# Mutating a minibinder against a GNAT family N-acetyltransferase

The surface this binder covers on its target, a GNAT family N-acetyltransferase, combines a glutamate-rich helix with several loops. The loops present acidic side chains alongside alanine, leucine, proline and histidine. The binder, a 77-residue helical miniprotein, lays its first helix across this patch.

Target sequence: MNRAAWRIVTIRERPDLVPLVANWLWDAFWHPNGHPLEEVREILRECTAEVGTPQSFVLMAGEVPCGTASFVAADLEIRNEIGPWLAGVYVVPEARGQGCAQRLIETVEDAARDAGHNALFLYTHDAQKLYAALGWYVIEETVDAHRPVSIMRRDL

Starting binder sequence: SESEEAYDAAYLVNQFIFRLQVRLGEGTMSPEKLLEKLKEVVEKAEEVKKEYGLMPETFEKIQSRMKELREAIEAAL

Folding the sequences together gives this model.
Amino acid sequence: MNRAAWRIVTIRERPDLVPLVANWLWDAFWHPNGHPLEEVREILRECTAEVGTPQSFVLMAGEVPCGTASFVAADLEIRNEIGPWLAGVYVVPEARGQGCAQRLIETVEDAARDAGHNALFLYTHDAQKLYAALGWYVIEETVDAHRPVSIMRRDL
Amino acid sequence: SESEEAYDAAYLVNQFIFRLQVRLGEGTMSPEKLLEKLKEVVEKAEEVKKEYGLMPETFEKIQSRMKELREAIEAAL
């Protein structure tokens, strides 16, 4: 993919993208845990903030949606006292390995900085090296849904 | 101890509660709609208890969370 053709849109600007993005997130993250697809669609439709949370971003290569990331107030129940969070980072298989995730992550970092936050959080099962390469660091190792997770922080 | 299936089912119910709490706090869903959704979660919790035989402590925690959430939603009406 040509990075020069990349642009970021929000779900607020493009609510027509909700069905597609919901299917990506549901299949990748929510379906294995038993969440219904309509729950994911509803949550995405609610991502309408202009500043602050909740927002969802979509990376477009020309007119082709290639990935998404979200900026949300809460994401991991067992640490609901911290936030805001980067969540739902997904890139379509044919677009992987080209820096799409980095662009989406940076977009959420910028949105959090623009909203006046000093830090952004995420949790991940297995992507610690990706985020570490982008300046995130682990603040806690714990277990969620019987799986080890790392909670990571980005200073803004 | 609870089976893996019982744990997963209880986890899902707790996630439904958590997601409603988040939406209440963000104001992204009306209190009236939140009450409708909570009724569905109460029904799901009863189904999970019956089907999987949740430990009393596990189900009591779920019930307490649903009661607290109901009170918070009603206060926002």
């Amino acid at each position: 993919m040509n990075r020069a053709a990349w642009r970021i849109v929000t779900i607020r600007e493009r609510p027509d993208l909700v069905p597609l993005v919901a299917n990506w997130l549901w299949d990748a993250f929510w379906h294995p845990n038993g969440h219904p697809l309509e729950e994911v669609r509803e949550i995405l439709r609610e991502c309408t903030a202009e500043v602050g949370t909740p927002q969802s971003f979509v990376l477009m290569a020309g007119e082709v949606p290639c990935g998404t990331a979200s900026f949300v107030a809460a994401d991991l129940e067992i640490r609901n006292e911290i936030g805001p969070w980067l969540a739902g980072v997904y890139v379509v298989p044919e677009a992987r390995g080209q820096g799409c995730a980095q662009r989406l992550i940076e977009t959420v970092e910028d949105a959090a900085r623009d909203a006046g936050h000093n830090a952004l959080f995420l949790y991940t099962h297995d992507a610690q090296k990706l985020y570490a390469a982008l300046g995130w660091y682990v603040i806690e190792e714990t277990v969620d849904a019987h799986r080890p997770v790392s909670i990571m922080r980005r200073d803004l | 101890s609870e089976s893996e299936e019982a744990y997963d089912a209880a986890y899902l119910v707790n996630q439904f509660i958590f997601r409603l709490q988040v939406r209440l706090g963000e104001g992204t869903m009306s209190p009236e709609k939140l009450l409708e959704k909570l009724k569905e979660v109460v029904e799901k919790a009863e189904e999970v208890k019956k089907e999987y035989g949740l430990m009393p402590e596990t189900f009591e925690k779920i019930q307490s969370r649903m009661k607290e959430l109901r009170e918070a939603i009603e206060a926002a009406l």

Nothing here is measured in a lab: every structure and every mutation's effect is a computed prediction. Each design is compared with the parent sequence, meaning the best design up to that point. Mutations always refer to binder positions.

## E26N

With E26N, predicted affinity is higher. The binder's E26, at the end of the first helix, lies against target P54 and A73, while the shorter asparagine touches only P54. Since no contact is added, the benefit may come from removing a negative charge near an acidic surface. N26 joins the parent sequence.

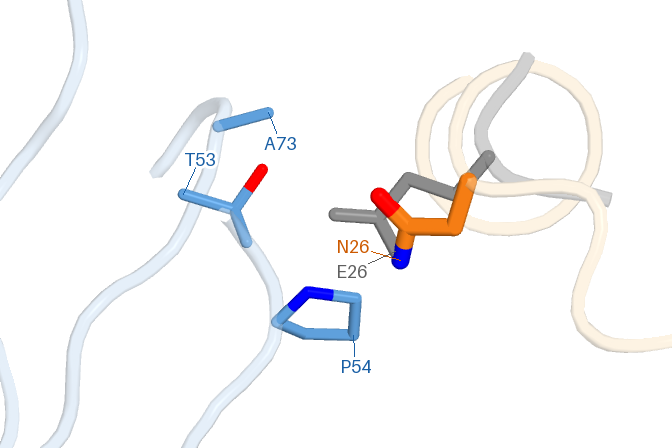
E26N beside target T53, P54 and A73, with the old side chain in gray, the new one in orange and target residues in blue. In every panel, a dashed line is a polar contact in that particular model; some don't hold up in repeat predictions, and the text doesn't count them.

## K37N

K37N is computed to be strongly unfavorable. K37 reaches from the binder's second helix to form a salt bridge with target E42, and with asparagine there, no reliable binding pose emerges. A short, neutral amide probably cannot replace lysine's reach and charge, so K37 stays.

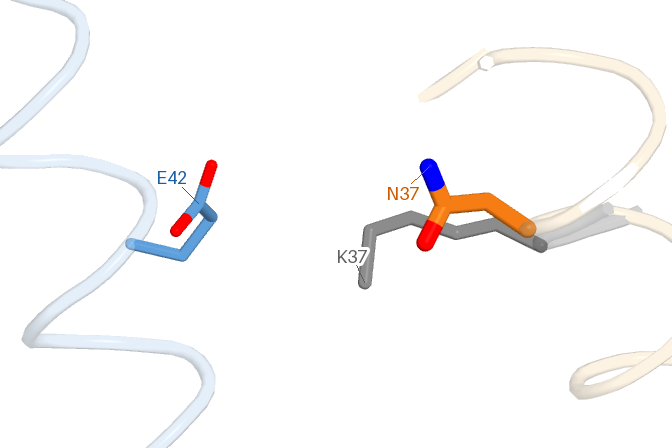
K37N with target E42.

## E40K/R65K

The E40K/R65K design ranks better than its parent. Binder position 40, in the second helix, makes no lasting target contact with either side chain. In the third helix, K65 keeps the salt bridge that R65 makes with target E77, and the binder's M29 now rests against target E46.

E40K makes the binder more positive, which could suit this acidic patch, but neither mutation can be credited separately. Both are carried forward.

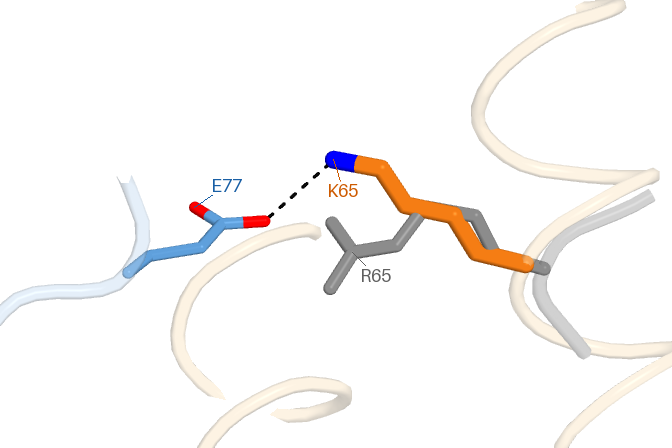
R65K with target E77.

## L12F

The predicted effect of L12F is strongly negative. L12, in the binder's first helix, fits against target G34 and H35. Phenylalanine keeps G34 but trades H35 for H31 and N33. Binder R23 and K37 gain salt bridges to target E39, and binder V22 meets target A74. These changes suggest that the larger ring shifts the binder into a less favorable position. Leucine is retained.

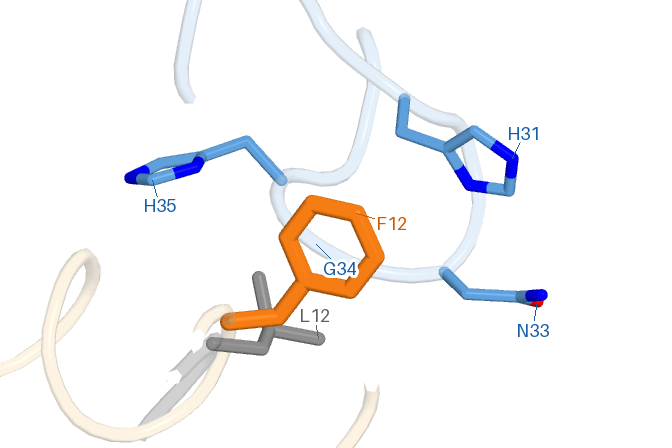
L12F among target H31, N33, G34 and H35.

## F16L

F16L leaves predicted affinity about the same. The ring of binder F16, in the first helix, covers target H35, P36 and E39, whereas leucine only grazes H35 and E39. A smaller nonpolar side chain seems to be tolerated despite the looser contact. With no gain, the parent keeps F16.

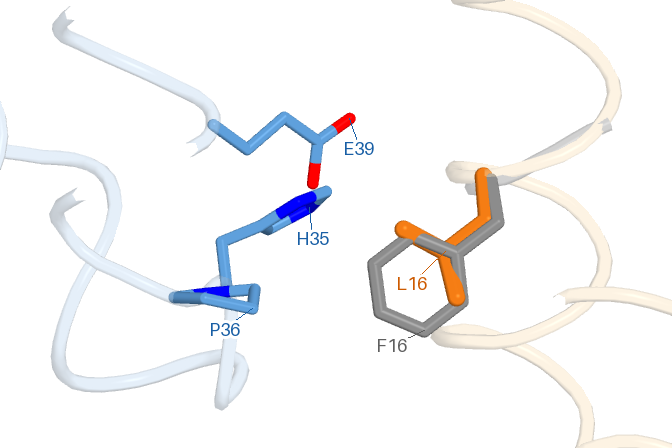
F16L beside target H35, P36 and E39.

## R19Y

R19Y is expected to be a much weaker binder. From the middle of the first helix, R19 lies against target W30 and forms a salt bridge with target D75. The tyrosine design has no dependable pose. Tyrosine could in principle pack against a tryptophan, but it cannot supply the positive charge that D75 probably needs. R19 remains.

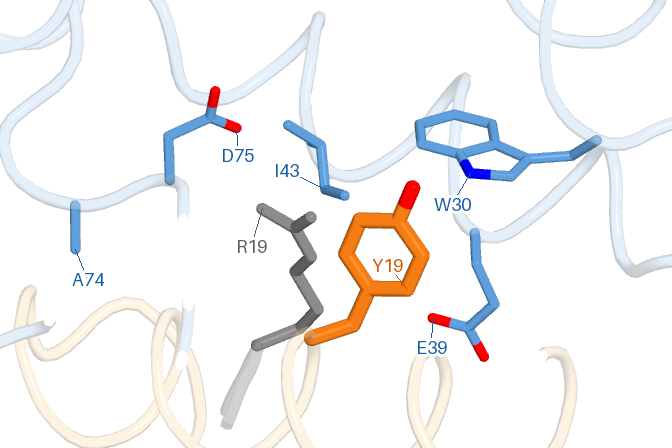
R19Y with target W30, E39, I43, A74 and D75.

## F18L

F18L ranks far worse. Binder F18, also in the first helix, sits against the target loop formed by A74, D75, L76 and E77. With leucine, the complex cannot be modelled with confidence. Leucine is still hydrophobic, so the loss suggests that this loop depends on the ring's broad, flat shape. The mutation is dropped.

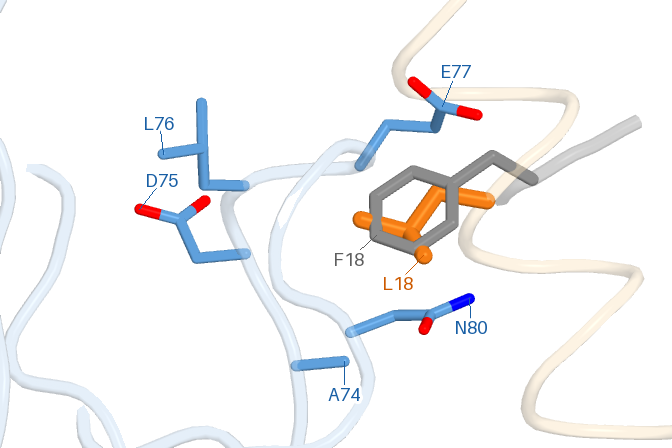
F18L against target A74 to E77 and N80.

## E4Q

For E4Q, the predicted effect is neutral. E4, near the start of the binder's first helix, hydrogen bonds to target H146, which glutamine only brushes. This bond at the edge of the interface appears to contribute little, and the parent is unchanged.

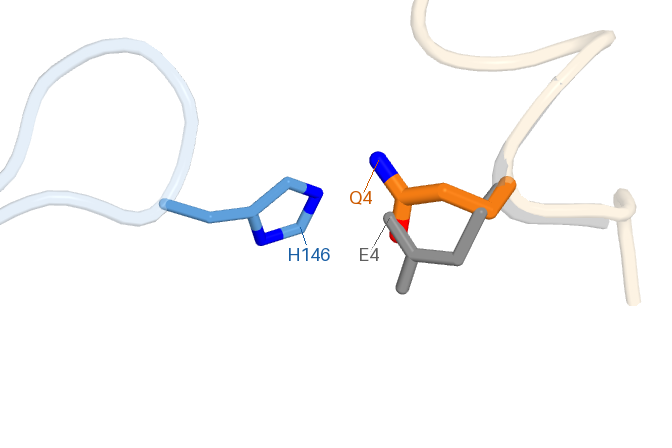
E4Q with target H146.

## F16Y/N26F

Predicted affinity is much lower with F16Y/N26F. In the parent, binder F16 covers target H35, P36 and E39, and binder N26 touches target P54. Both mutations add bulk to the first helix, and no convincing pose results. This design alone cannot show which is responsible, and neither is kept.

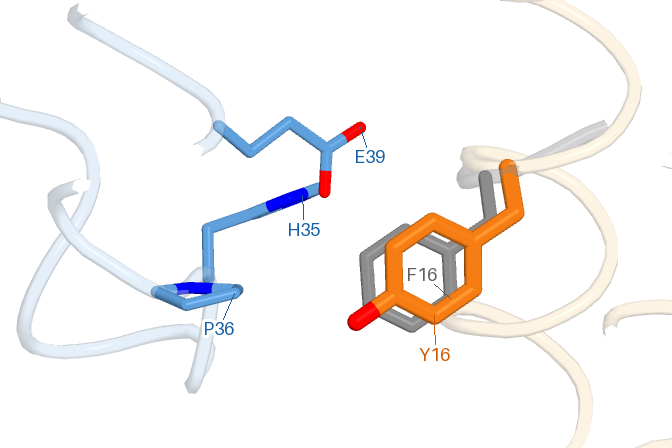
F16Y from F16Y/N26F, with target H35, P36 and E39.

## F16Y

On its own, F16Y is computed to be strongly unfavorable. Tyrosine keeps the contacts with target H35, P36 and E39 and adds a hydrogen bond to E39, but the rest of the helix changes its footing. Binder L12 leaves target H35 for W30 and N33, and binder A9 also meets N33. Binder F18 loses target A74, and binder R23 loses target I43.

Since leucine is tolerated here, the likely problem is making room for the hydroxyl. This mutation could also explain the preceding result without any effect of N26F. F16 stays.

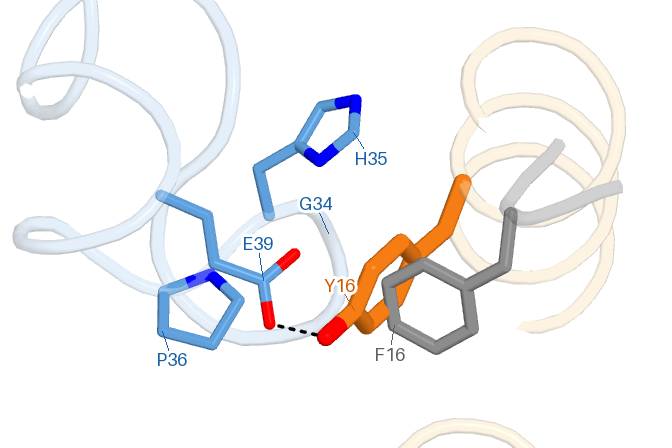
F16Y beside target G34, H35, P36 and E39.

## F18Y

The F18Y design is expected to bind far more weakly. Where binder F18 spans target A74 to E77, tyrosine touches only E77 and N80. Binder V22 and T28 pick up target A74 and P54, respectively, without making up the loss. The hydroxyl seems to draw or push the ring off its seat on the loop, and the parent keeps phenylalanine.

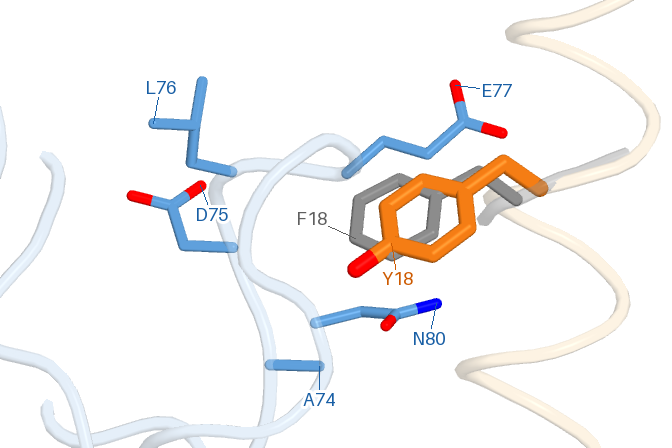
F18Y against target A74 to E77 and N80.

## L12F/F18R

L12F/F18R has a large negative predicted effect. It replaces the binder's leucine on target G34 and H35 along with its ring on target A74 to E77, and the pose becomes uncertain. L12F is already unfavorable alone, so arginine's share cannot be determined. Both mutations are discarded.

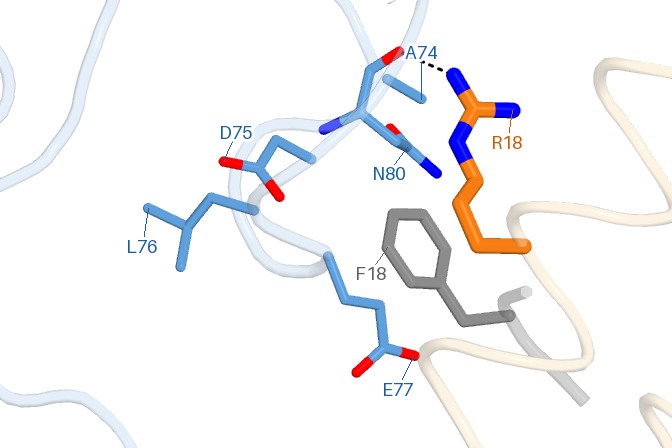
F18R from L12F/F18R, with target A74 to E77 and N80.

## F18V

With F18V, predicted affinity drops sharply. No reliable pose is found once valine replaces the binder's ring on target A74 to E77. Valine is shorter than leucine and presumably covers even less of the loop. F18 is retained.

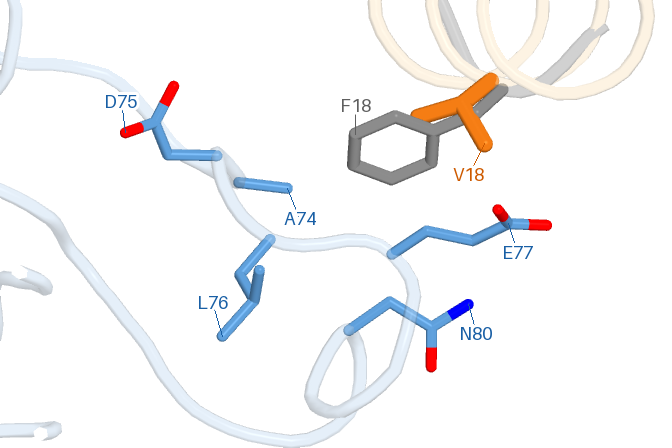
F18V placed on the parent's pose, with target A74 to E77 and N80.

## L12V/F18Y

L12V/F18Y ranks far below the parent. Binder V12 gives up target G34 and H35 and only skims N33, while binder Y18 again moves to target E77 and N80. Binder N26 also loses target P54. New contacts, including a salt bridge from binder R23 to target E39 and a hydrogen bond from binder T28 to target E46, do not compensate. F18Y alone causes a large predicted loss, so the cost of valine is unclear. Neither is carried forward.

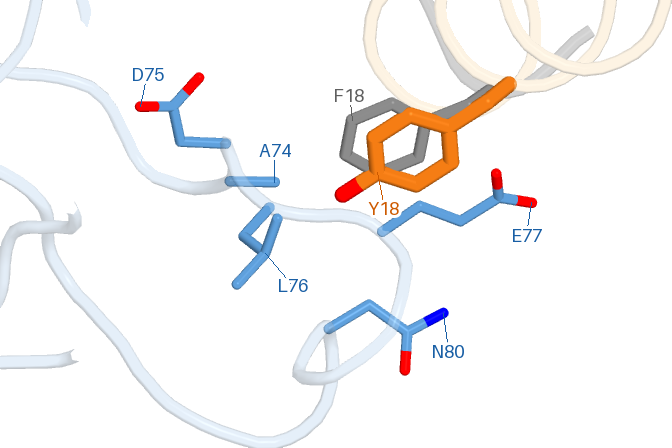
F18Y from L12V/F18Y, with target A74 to E77 and N80.

## F18W/S64E

The pair F18W/S64E is computed to be highly unfavorable. Binder W18 keeps phenylalanine's contacts with target A74 to E77 and adds packing and a hydrogen bond with N80. However, binder R19 loses its salt bridge to target D75, and binder R23 and N26 lose target I43 and P54, respectively. Position 64, in the binder's third helix, has no persistent target contact before or after. The pair is not kept.

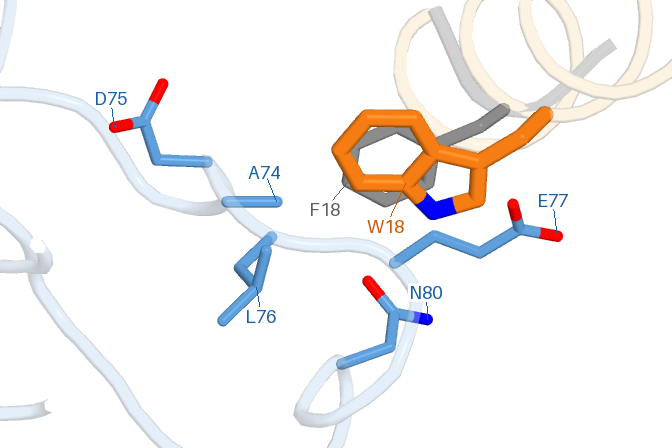
F18W from F18W/S64E, with target A74 to E77 and N80.

## F18R/E46Y

F18R/E46Y is expected to be a far weaker binder. The binder's own E46, in its second helix, makes no regular target contact, whereas its F18 rests on target A74 to E77. The mutated design has no dependable pose. Losing the ring is the likelier cause, even with acidic partners nearby for arginine, but the two mutations are not separated. The parent stands.

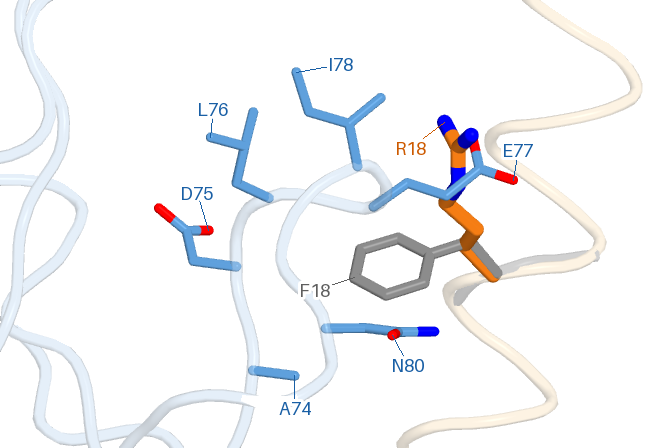
F18R from F18R/E46Y placed on the parent's pose, with target A74 to I78 and N80.

## F18W

F18W alone gives much lower predicted affinity. The contacts change just as they do with F18W/S64E, so S64E is not needed to explain that loss. Binder W18 gains target N80, while the salt bridge from binder R19 to target D75 disappears, along with the contacts to target I43 and P54. The larger ring probably improves its own contacts at the expense of the helix's overall fit. F18 stays.

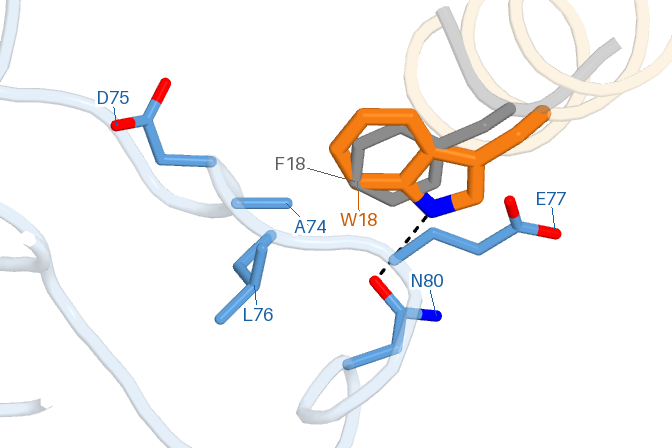
F18W against target A74 to E77 and N80.

## F18D

The predicted effect of F18D is severely negative, and the pose is no longer reliable. Aspartate removes the binder's ring from the target loop and would put a negative charge near target D75 and E77. Lost packing and repulsion may both contribute. The mutation is dropped.

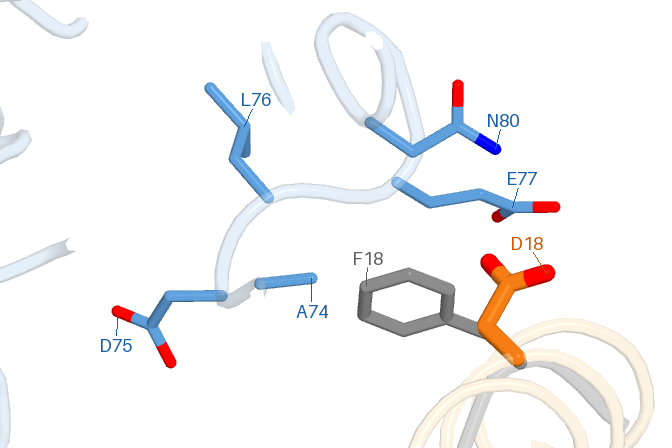
F18D placed on the parent's pose, with target A74 to E77 and N80.

## M29R

M29R is computed to be favorable. M29, in the loop after the binder's first helix, rests against target E46. Arginine preserves that packing and adds a salt bridge to the same glutamate, while binder T28 gains a hydrogen bond to its backbone. A long side chain with a positive tip plausibly suits this acidic partner better than neutral methionine. R29 is carried forward.

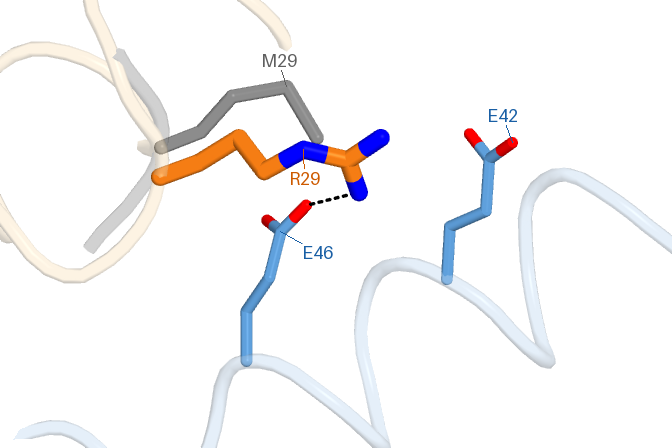
M29R with target E42 and E46.

## The final design

The best design carries E26N/M29R/E40K/R65K. It ranks far better than the starting sequence, and its interface is predicted with confidence.

Final binder sequence: SESEEAYDAAYLVNQFIFRLQVRLGNGTRSPEKLLEKLKKVVEKAEEVKKEYGLMPETFEKIQSKMKELREAIEAAL

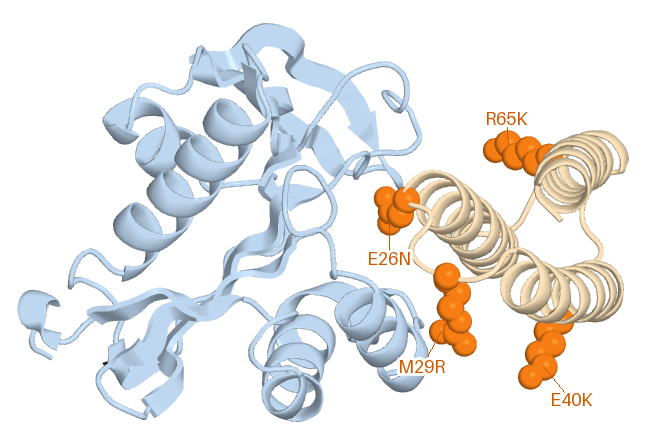
The final complex, with the target in pale blue, the binder in pale orange and side chains that differ from the start as orange spheres.

## What this target wants from a binder

The predictions favor a closely fitted first helix. Binder position 18 needs phenylalanine against target A74 to E77, as every smaller, larger or more polar replacement tried ranks far worse. Binder position 12 favors leucine over phenylalanine beside target G34 and H35. Position 16 accepts phenylalanine or leucine, but not tyrosine. Binder Y7, Y11 and Q15 also contact the target, though their importance is untested.

Around this packing, the predictions favor long, positive side chains facing the target's acids: binder R19 at target D75, K37 at E42 and R29 at E46. Binder R23 and K65 supply further salt bridges, and neutral asparagine is preferred to glutamate at binder position 26.

The changes to avoid are removing the charge from binder R19 or K37 and adding bulk at positions 12, 16 or 18. A new hydrogen bond is no guarantee of higher predicted affinity when it comes with lost contacts elsewhere.